# Designing a nanobody against a bacterial response regulator

The target is a response regulator from a bacterial two-component system: MITAKILIVEDEPAIADNLAALLTAKGHKAATCCEGAEGVERARKENFDLILLDVMLPRMSGFDVCKMLRSDPKTTKIKIIMVTGLGRMGDVEEAFRAGADDYLIKPFDSARLFKKIEKVLATP

The starting binder is a nanobody of 115 residues: EVQLVESGGGLVQAGESLRLSCAASGSMSGVFAMGWYRQPPGKQREGVAAILRLNNIAYAESVKGRFAISKANAKNTVYLQMNSLRPEDTAVYYCKVSTRDVDYWGQGTQVTVSS

Modelled complex:
Amino acid sequence: MITAKILIVEDEPAIADNLAALLTAKGHKAATCCEGAEGVERARKENFDLILLDVMLPRMSGFDVCKMLRSDPKTTKIKIIMVTGLGRMGDVEEAFRAGADDYLIKPFDSARLFKKIEKVLATP
Amino acid sequence: EVQLVESGGGLVQAGESLRLSCAASGSMSGVFAMGWYRQPPGKQREGVAAILRLNNIAYAESVKGRFAISKANAKNTVYLQMNSLRPEDTAVYYCKVSTRDVDYWGQGTQVTVSS
């Protein structure tokens, strides 16, 4: 069982708190932030293994956050799962073009979340 | 650079099946997606199905349950199995291979579904 330090970038507090609780119950360390710029700054300063990154964020899309993380040597290797409300082929394709390792379509249950996390963390 | 060769199109009757193939050659470095787009007569090109990193698969809503995309691991070849075809599936079908910087497109293969 891989345990990890995970950053949740999500602007709705109820969603972020629920995700943090699920991750903590599974043995991970979870942190939250509500804005993309803060997420980038924290990823540069702290040691995260994985970021759960919502696409819909104020001022800056999750796609832009992902691109910024990939362009910086300090953060380019952090695993990123993009979280999206729509499963349209174009949105999913844009997530991977931005550099995401995987995506997760809302709504999702905890089994789907953990399956994605385990798969991504196991990939070199 | 990637070169793409599509095959398998043709004329079929509604309810029948077709299987499209797309063979990719050249450098596959940086490829994150292989998939299919289509352009119906008089309409804009639209996405159909794609295989992405970690074998994630995405489908257009209009083809879910009828079309299946798959990949031959050793041959850089992607397939589109098209079942229960309808006249509205009539289009030129294009293979696409994507990197973060560049999309590569095939020449297209015609699929015509008569009622």
């Amino acid at each position: 069982m891989i345990t990890a330090k995970i950053l949740i970038v999500e602007d709705e507090p109820a969603i972020a708190d629920n995700l943090a609780a699920l991750l903590t119950a599974k043995g991970h360390k979870a942190a939250t932030c509500c804005e993309g710029a803060e997420g980038v700054e924290r990823a540069r300063k702290e040691n995260f293994d994985l970021i759960l990154l919502d696409v819909m964020l104020p001022r800056m899309s999750g796609f832009d956050v992902c691109k910024m993380l990939r362009s910086d040597p300090k953060t380019t290797k952090i695993k990123i799962i993009m979280v999206t409300g729509l499963g349209r082929m174009g949105d999913v394709e844009e997530a991977f073009r931005a550099g995401a390792d995987d995506y997760l379509i809302k709504p999702f249950d905890s089994a789907r979340l953990f399956k994605k996390i385990e798969k991504v963390l196991a990939t070199p | 650079e990637v070169q793409l060769v599509e095959s398998g199109g043709g004329l079929v009757q509604a309810g029948e099946s077709l299987r499209l193939s797309c063979a990719a050659s050249g450098s596959m470095s940086g490829v994150f997606a292989m998939g299919w787009y289509r352009q119906p007569p008089g309409k804009q090109r639209e996405g159909v199905a794609a295989i992405l990193r970690l074998n994630n698969i995405a489908y257009a809503e209009s083809v879910k349950g009828r079309f299946a995309i798959s990949k031959a691991n050793a041959k850089n070849t992607v397939y589109l199995q098209m079942n229960s075809l309808r006249p509205e599936d009539t289009a030129v079908y294009y293979c696409k291979v994507s990197t973060r910087d560049v999309d590569y497109w095939g020449q297209g293969t015609q699929v015509t579904v008569s009622s």

Residues are numbered sequentially along each chain, without an antibody numbering scheme. Every structure and binding outcome here is a prediction, and nothing has been measured.

## The site

One helix of the target presents the hydrophobic M89, V92 and F96 alongside the charged E93 and R97. A loop carrying A100 and D101 leads into a strand with D102 and Y103, and another helix contributes K116, K119 and V120.

In the starting model, the binder's F32, L52, R53 and N56 gather around target F96. Binder Y37 and A58 lie against M89, while L54 reaches D102 and K119. The binder's CDR3 loop meets the charged pair, with K96 forming a salt bridge to E93 and D103 another to R97.

Each round makes one or more swaps in the parent, the best design so far, and is compared with it. Swaps always name binder residues.

## Round 1: F32L+R53L

With F32L in CDR1 and R53L in CDR2, predicted affinity falls sharply. In the parent, F32 rests against target E93, F96 and R97. R53 lies on F96, hydrogen-bonds to the A100 backbone and forms a salt bridge with D101. Leucine offers neither a flat ring nor a charge, so either loss could matter. The variant has no reliable pose to tell us more.

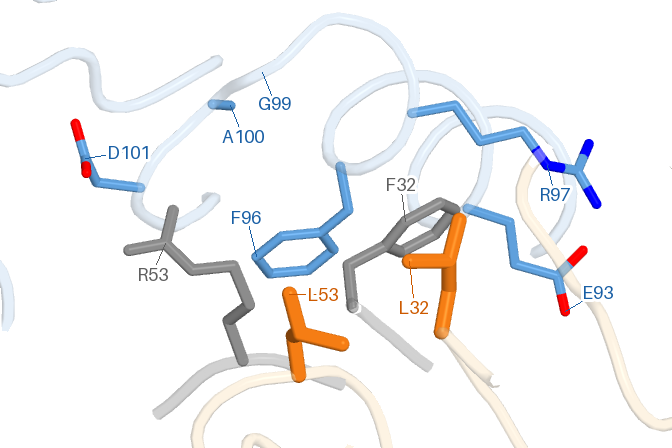
F32L+R53L near target E93, F96, R97 and D101, with old side chains in gray, new ones in orange and target residues in blue. Only one of the repeated predictions is pictured each time, with dashes for its possible hydrogen bonds; the text goes by what most predictions agree on, which may be fewer bonds.

## Round 2: N56Y

N56Y, in CDR2, comes out far behind in the prediction. The asparagine touches target F96 and Y103 and hydrogen-bonds to D102 and K116. Tyrosine replaces a compact amide with a bulky ring, which this parent may not accommodate, though the model is too uncertain to show where it goes.

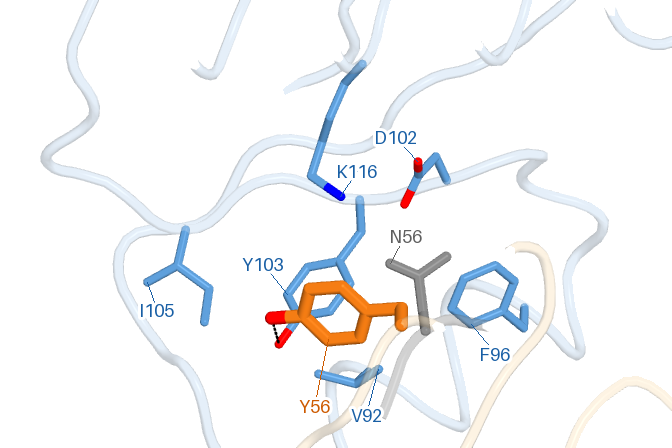
N56Y with target F96, D102, Y103 and K116.

## Round 3: L52I

L52I is predicted to diminish binding greatly, and no dependable pose emerges. Binder L52, in CDR2, sits on target V92 and F96. Isoleucine is just as large and about as hydrophobic, but it branches at the beta carbon, next to the backbone. Shape is therefore the likely problem.

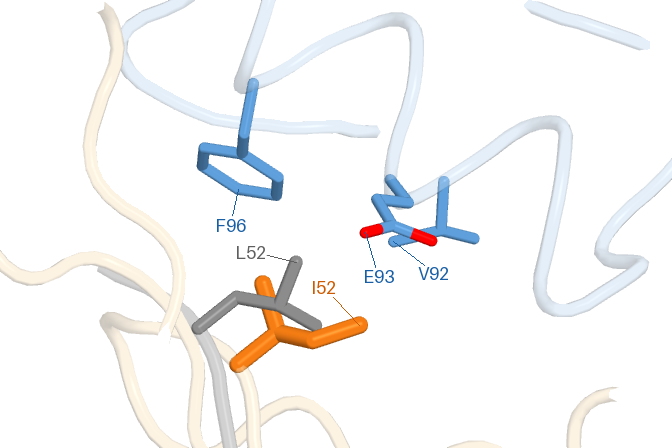
L52I with target V92, E93 and F96.

## Round 4: A50L+N56G

Predicted affinity is far lower for the CDR2 pair A50L+N56G. The parent's A50 only grazes target M89, and leucine may crowd that spot. Glycine at 56 gives up the side chain that bonds to D102 and K116. The complex is not modelled with confidence, and the two effects cannot be separated.

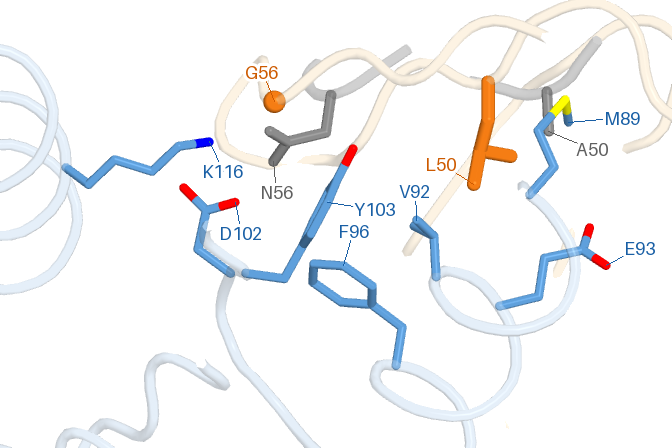
A50L+N56G with target M89, F96, D102 and K116.

## Round 5: A33L

A33L, in CDR1, is predicted to boost binding. Alanine has no lasting contact with the target, whereas leucine reaches E93, plausibly covering the nonpolar stem of the glutamate. The surroundings shift too. Binder R100 now touches target R70, while F32 and S98 lose contact with E93 and R53 loses its bond to the A100 backbone. The gain may reflect this whole rearrangement. A33L enters the parent.

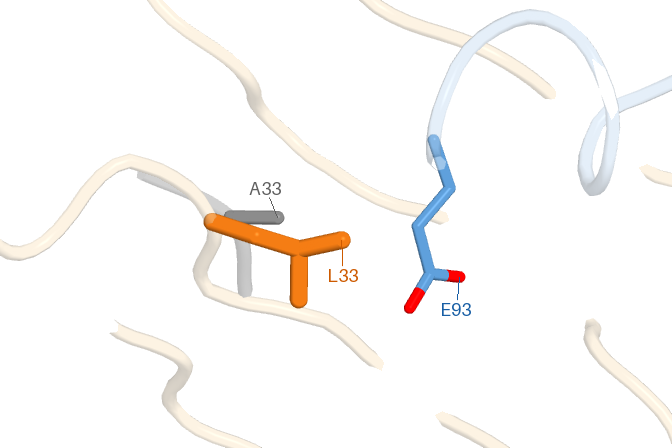
A33L with target E93.

## Round 6: F32W

F32W leaves predicted affinity about level. Phenylalanine lies against target F96 and R97, and the larger tryptophan adds E93. However, the binder loses the R53 salt bridge to D101, the T99 backbone bond to R97 and the R100 contact with R70. Gains and losses seem to cancel, and F32 stays.

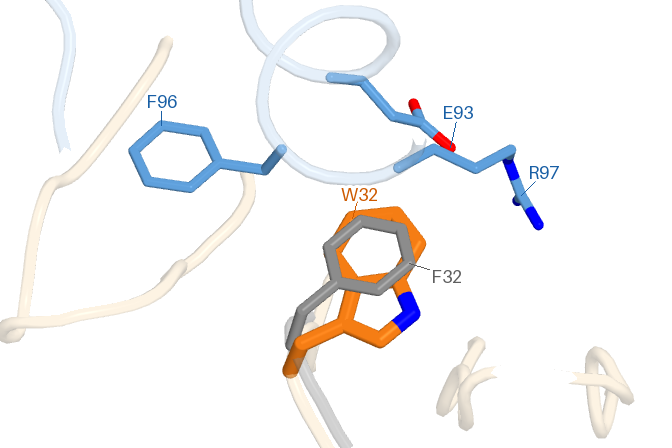
F32W with target E93, F96 and R97.

## Round 7: K96L

On swapping in K96L, in CDR3, predicted affinity falls steeply and the pose becomes uncertain. Binder K96 forms a salt bridge with target E93, although it also sits near the positive R97. Leucine removes both attraction and repulsion. The result suggests that giving the partly enclosed E93 a charged partner matters more.

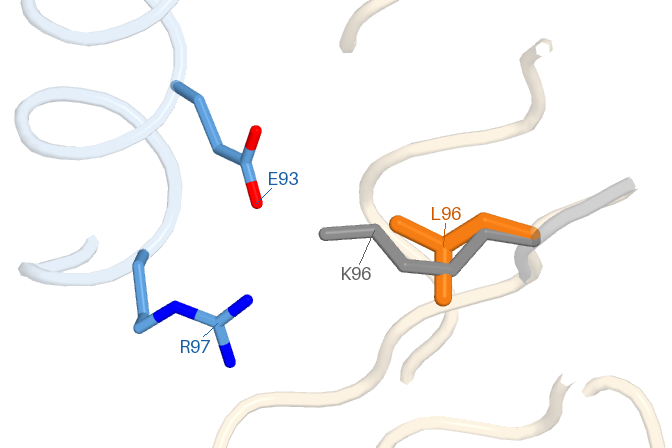
K96L laid onto the earlier design's pose, with target E93 and R97.

## Round 8: L52F

Predicted affinity rises with L52F. In this parent, the leucine touches only target F96. Phenylalanine spans V92, E93 and F96, and its broad, flat ring probably covers this hydrophobic stretch of helix more fully. Binder A50 also settles against M89, while D103 comes near the like-charged E93, evidently a tolerable cost. The parent now carries A33L+L52F.

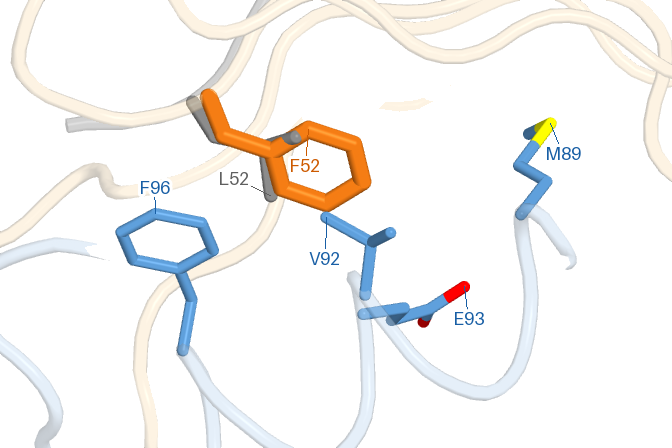
L52F with target M89, V92, E93 and F96.

## Round 9: L33G

L33G makes little difference to predicted affinity, even though glycine gives up the contact with target E93. Compare round 5, where adding the leucine helped. One reading is that F52, which also touches E93, has made it dispensable: a residue's value can depend on its neighbors. The parent keeps L33.

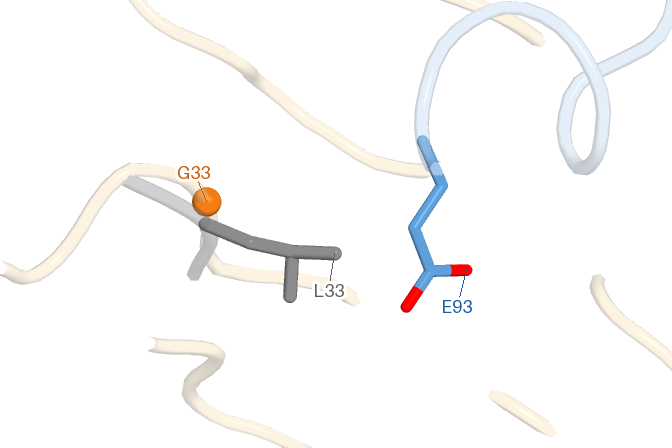
L33G with target E93.

## Round 10: N56Y+R100T

N56Y+R100T comes out ahead in the prediction. Tyrosine trades the asparagine's hydrogen bonds to target D102 and K116 for packing across V92, F96 and Y103, a surface suited to an aromatic ring. In CDR3, R100 had touched R70, R97 and G99 and bonded to the backbones of R97 and A98. T100 makes just a backbone hydrogen bond to R97, and it removes a positive charge from beside the target's arginines.

Elsewhere, binder R53 gains a bond to the F96 backbone and L54 reaches V120, while the contacts of R53 with D101 and of A50 with M89 lapse.

N56Y alone fared very poorly in round 2. The difference could come from R100T, from L33 and F52, or from their combination, so neither swap gets sole credit. Both are carried forward.

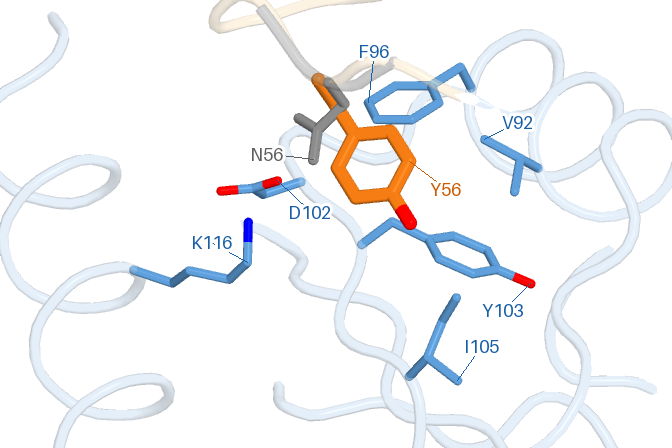
N56Y with target V92, F96, D102, Y103 and K116.

## Round 11: F52W

F52W is predicted to diminish binding severely, leaving no trustworthy pose. Binder F52 already covers target V92, E93 and F96. Tryptophan is also aromatic, but its double ring is probably too large for that space.

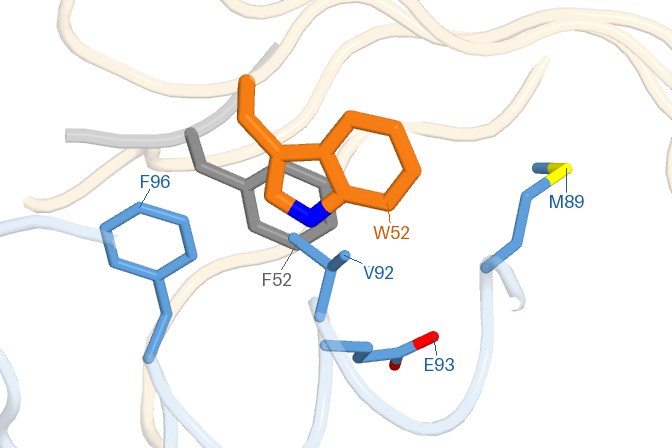
F52W with target M89, V92, E93 and F96.

## Round 12: R53H+D103A

For R53H+D103A, predicted affinity is much lower. Histidine touches target F96 and D101 but lacks the arginine's hydrogen bonds to the F96 and A100 backbones. Alanine at binder position 103 loses the salt bridge to R97. Binder T100 gains packing on R97, and L54 slips off D102. Polar anchors disappear in both CDR2 and CDR3, and either loss could explain the drop.

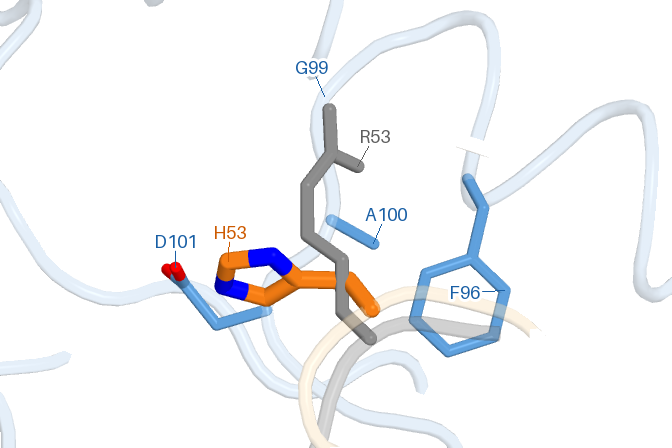
R53H with target F96, G99, A100 and D101.

## Round 13: F52S+R53Q

F52S+R53Q lands far behind the parent in the prediction, without a settled pose. Serine puts a small polar group where a ring covered target V92, E93 and F96. Glutamine can donate hydrogen bonds, but it is neutral and shorter than arginine, so it may miss the F96 and A100 backbones. Both changes are plausible causes.

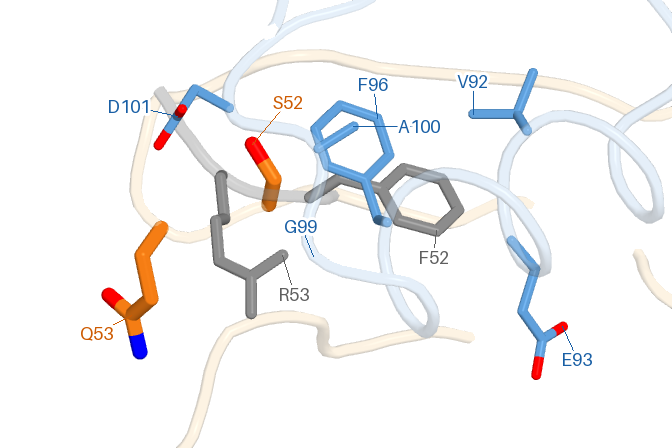
F52S+R53Q laid onto the earlier design's pose, with target V92, E93, F96 and A100.

## Round 14: F52V

Predicted affinity falls a long way with F52V, and the binder cannot be placed reliably. Valine is hydrophobic but probably too short to replace the ring across target V92, E93 and F96. Like isoleucine in round 3, it also branches next to the backbone.

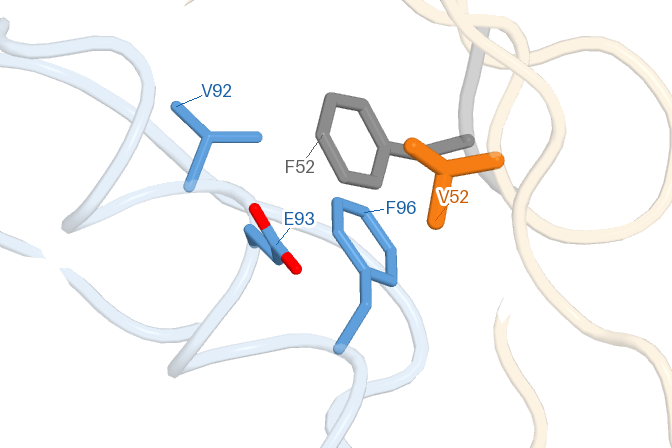
F52V with target V92, E93 and F96.

## Round 15: F32G+R53E

F32G+R53E is predicted to diminish binding drastically, and again the pose is uncertain. Glycine removes the ring lying on target F96 and R97. Glutamate cannot donate the arginine's hydrogen bonds, and it brings negative charge near D101. Either could be costly.

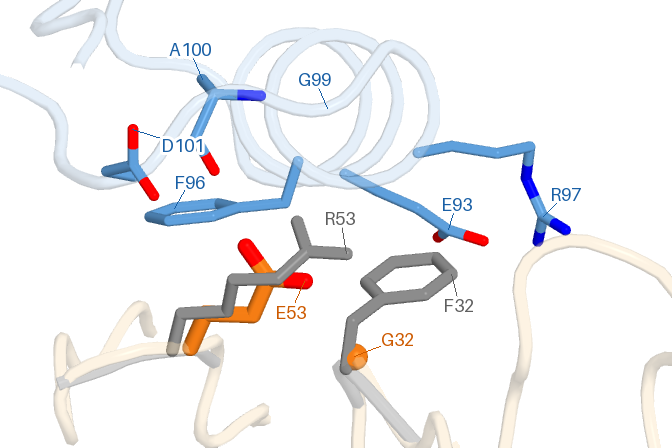
F32G+R53E laid onto the earlier design's pose, with target F96, R97, A100 and D101.

## Round 16: L54I+D103L

With L54I+D103L, predicted affinity is far lower. At 54, isoleucine keeps the packing and backbone bond to target K119, but touches D101 in place of D102 and V120. At 103, leucine merely brushes R97, where aspartate formed a salt bridge. Binder S98 picks up a hydrogen bond to R97, while T100 loses its own and A58 leaves V92. The lost salt bridge is shared with round 12, which makes it a suspect, though neither round isolates it.

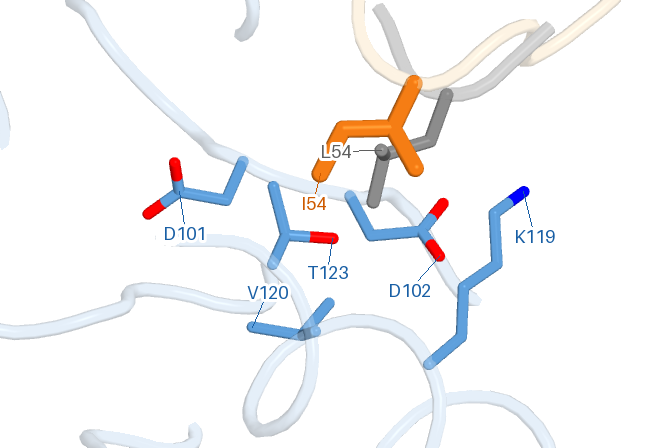
L54I with target D101, D102, K119 and V120.

## Round 17: F52A

F52A comes out behind in the prediction. Alanine still touches target F96 but loses V92 and E93, which supports the value of the ring's coverage. Yet it costs less than the larger valine did, so size alone cannot explain this position. A small side chain may simply leave a gap, whereas a beta-branched one may also disturb the local fit.

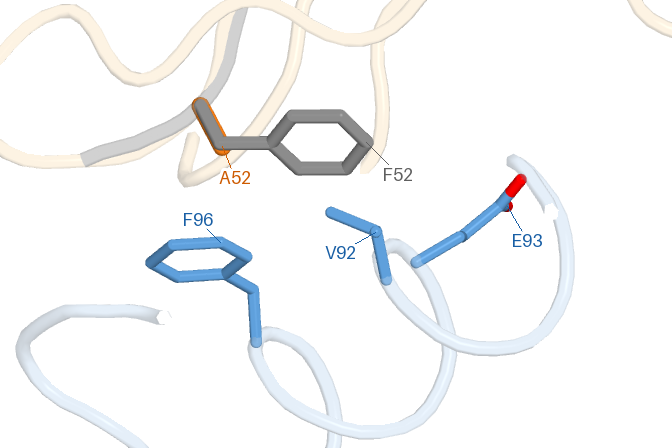
F52A with target V92, E93 and F96.

## Round 18: L33M

Predicted affinity holds roughly steady with L33M. The flexible methionine only skims target E93, where leucine packed against it. As with glycine, loosening this contact has little effect once F52 is present. L33 remains.

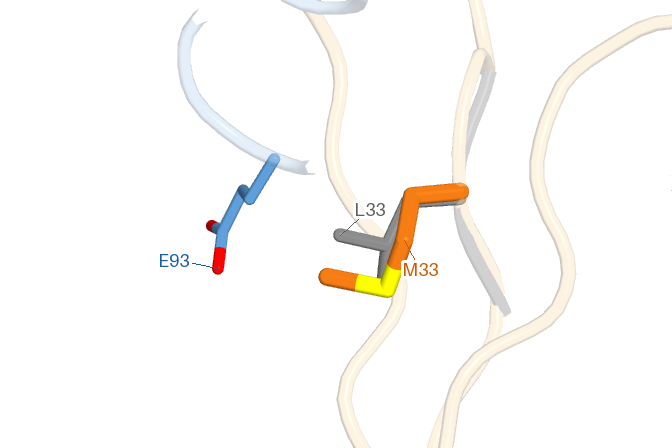
L33M with target E93.

## Round 19: S98W

S98W, in CDR3, makes predicted affinity fall sharply and yields no credible pose. The serine has only a glancing contact with target R97, but that need not mean there is room to fill. Tryptophan may crowd the charged pairs around E93 and R97 or reshape the loop.

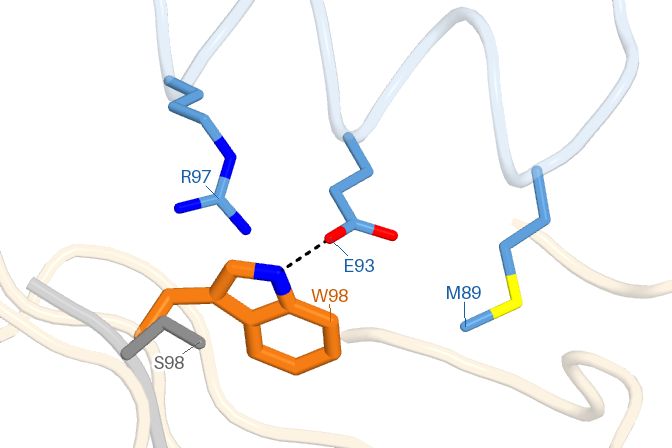
S98W with target M89, E93 and R97.

## The resulting design

The best design is the one from round 10, carrying A33L+L52F+N56Y+R100T. Its predicted affinity is far higher than that of the starting nanobody, and its interface is modelled with confidence.

Its sequence is: EVQLVESGGGLVQAGESLRLSCAASGSMSGVFLMGWYRQPPGKQREGVAAIFRLNYIAYAESVKGRFAISKANAKNTVYLQMNSLRPEDTAVYYCKVSTTDVDYWGQGTQVTVSS

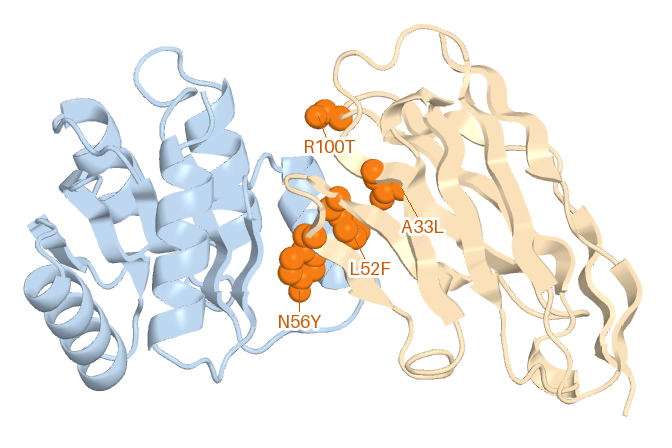
The whole final complex, with the target in pale blue, the binder in pale orange and the side chains that differ from the start as orange spheres.

## What this target wants from a binder

The predictions favor aromatic cover over the target's V92 and F96. Binder position 52 is the clearest case: phenylalanine does best, alanine falls short, and tryptophan and the beta-branched isoleucine and valine fare very poorly. Position 32 takes phenylalanine or tryptophan about equally. Tyrosine at 56 extends the cover to target Y103, but is favored only in the design that also has L33, F52 and T100.

Around this core, the models favor keeping polar partners. Binder K96 pairs with target E93, and D103 with R97. R53 hydrogen-bonds to the F96 and A100 backbones, and the backbones of T99 and T100 bond to R97. The evidence is most direct for K96, since R53 and D103 were changed only alongside other residues.

At the edges of the modelled interface, binder L54 rests on target D102, K119 and V120, Y37 touches M89 and bonds to E93, and A58 lies on M89 and V92. Position 33 is permissive once F52 is in place.

The predictions argue against stripping the charged partners from E93 and R97, putting a bulky ring at binder position 98, or assuming that hydrophobic side chains of similar size are interchangeable.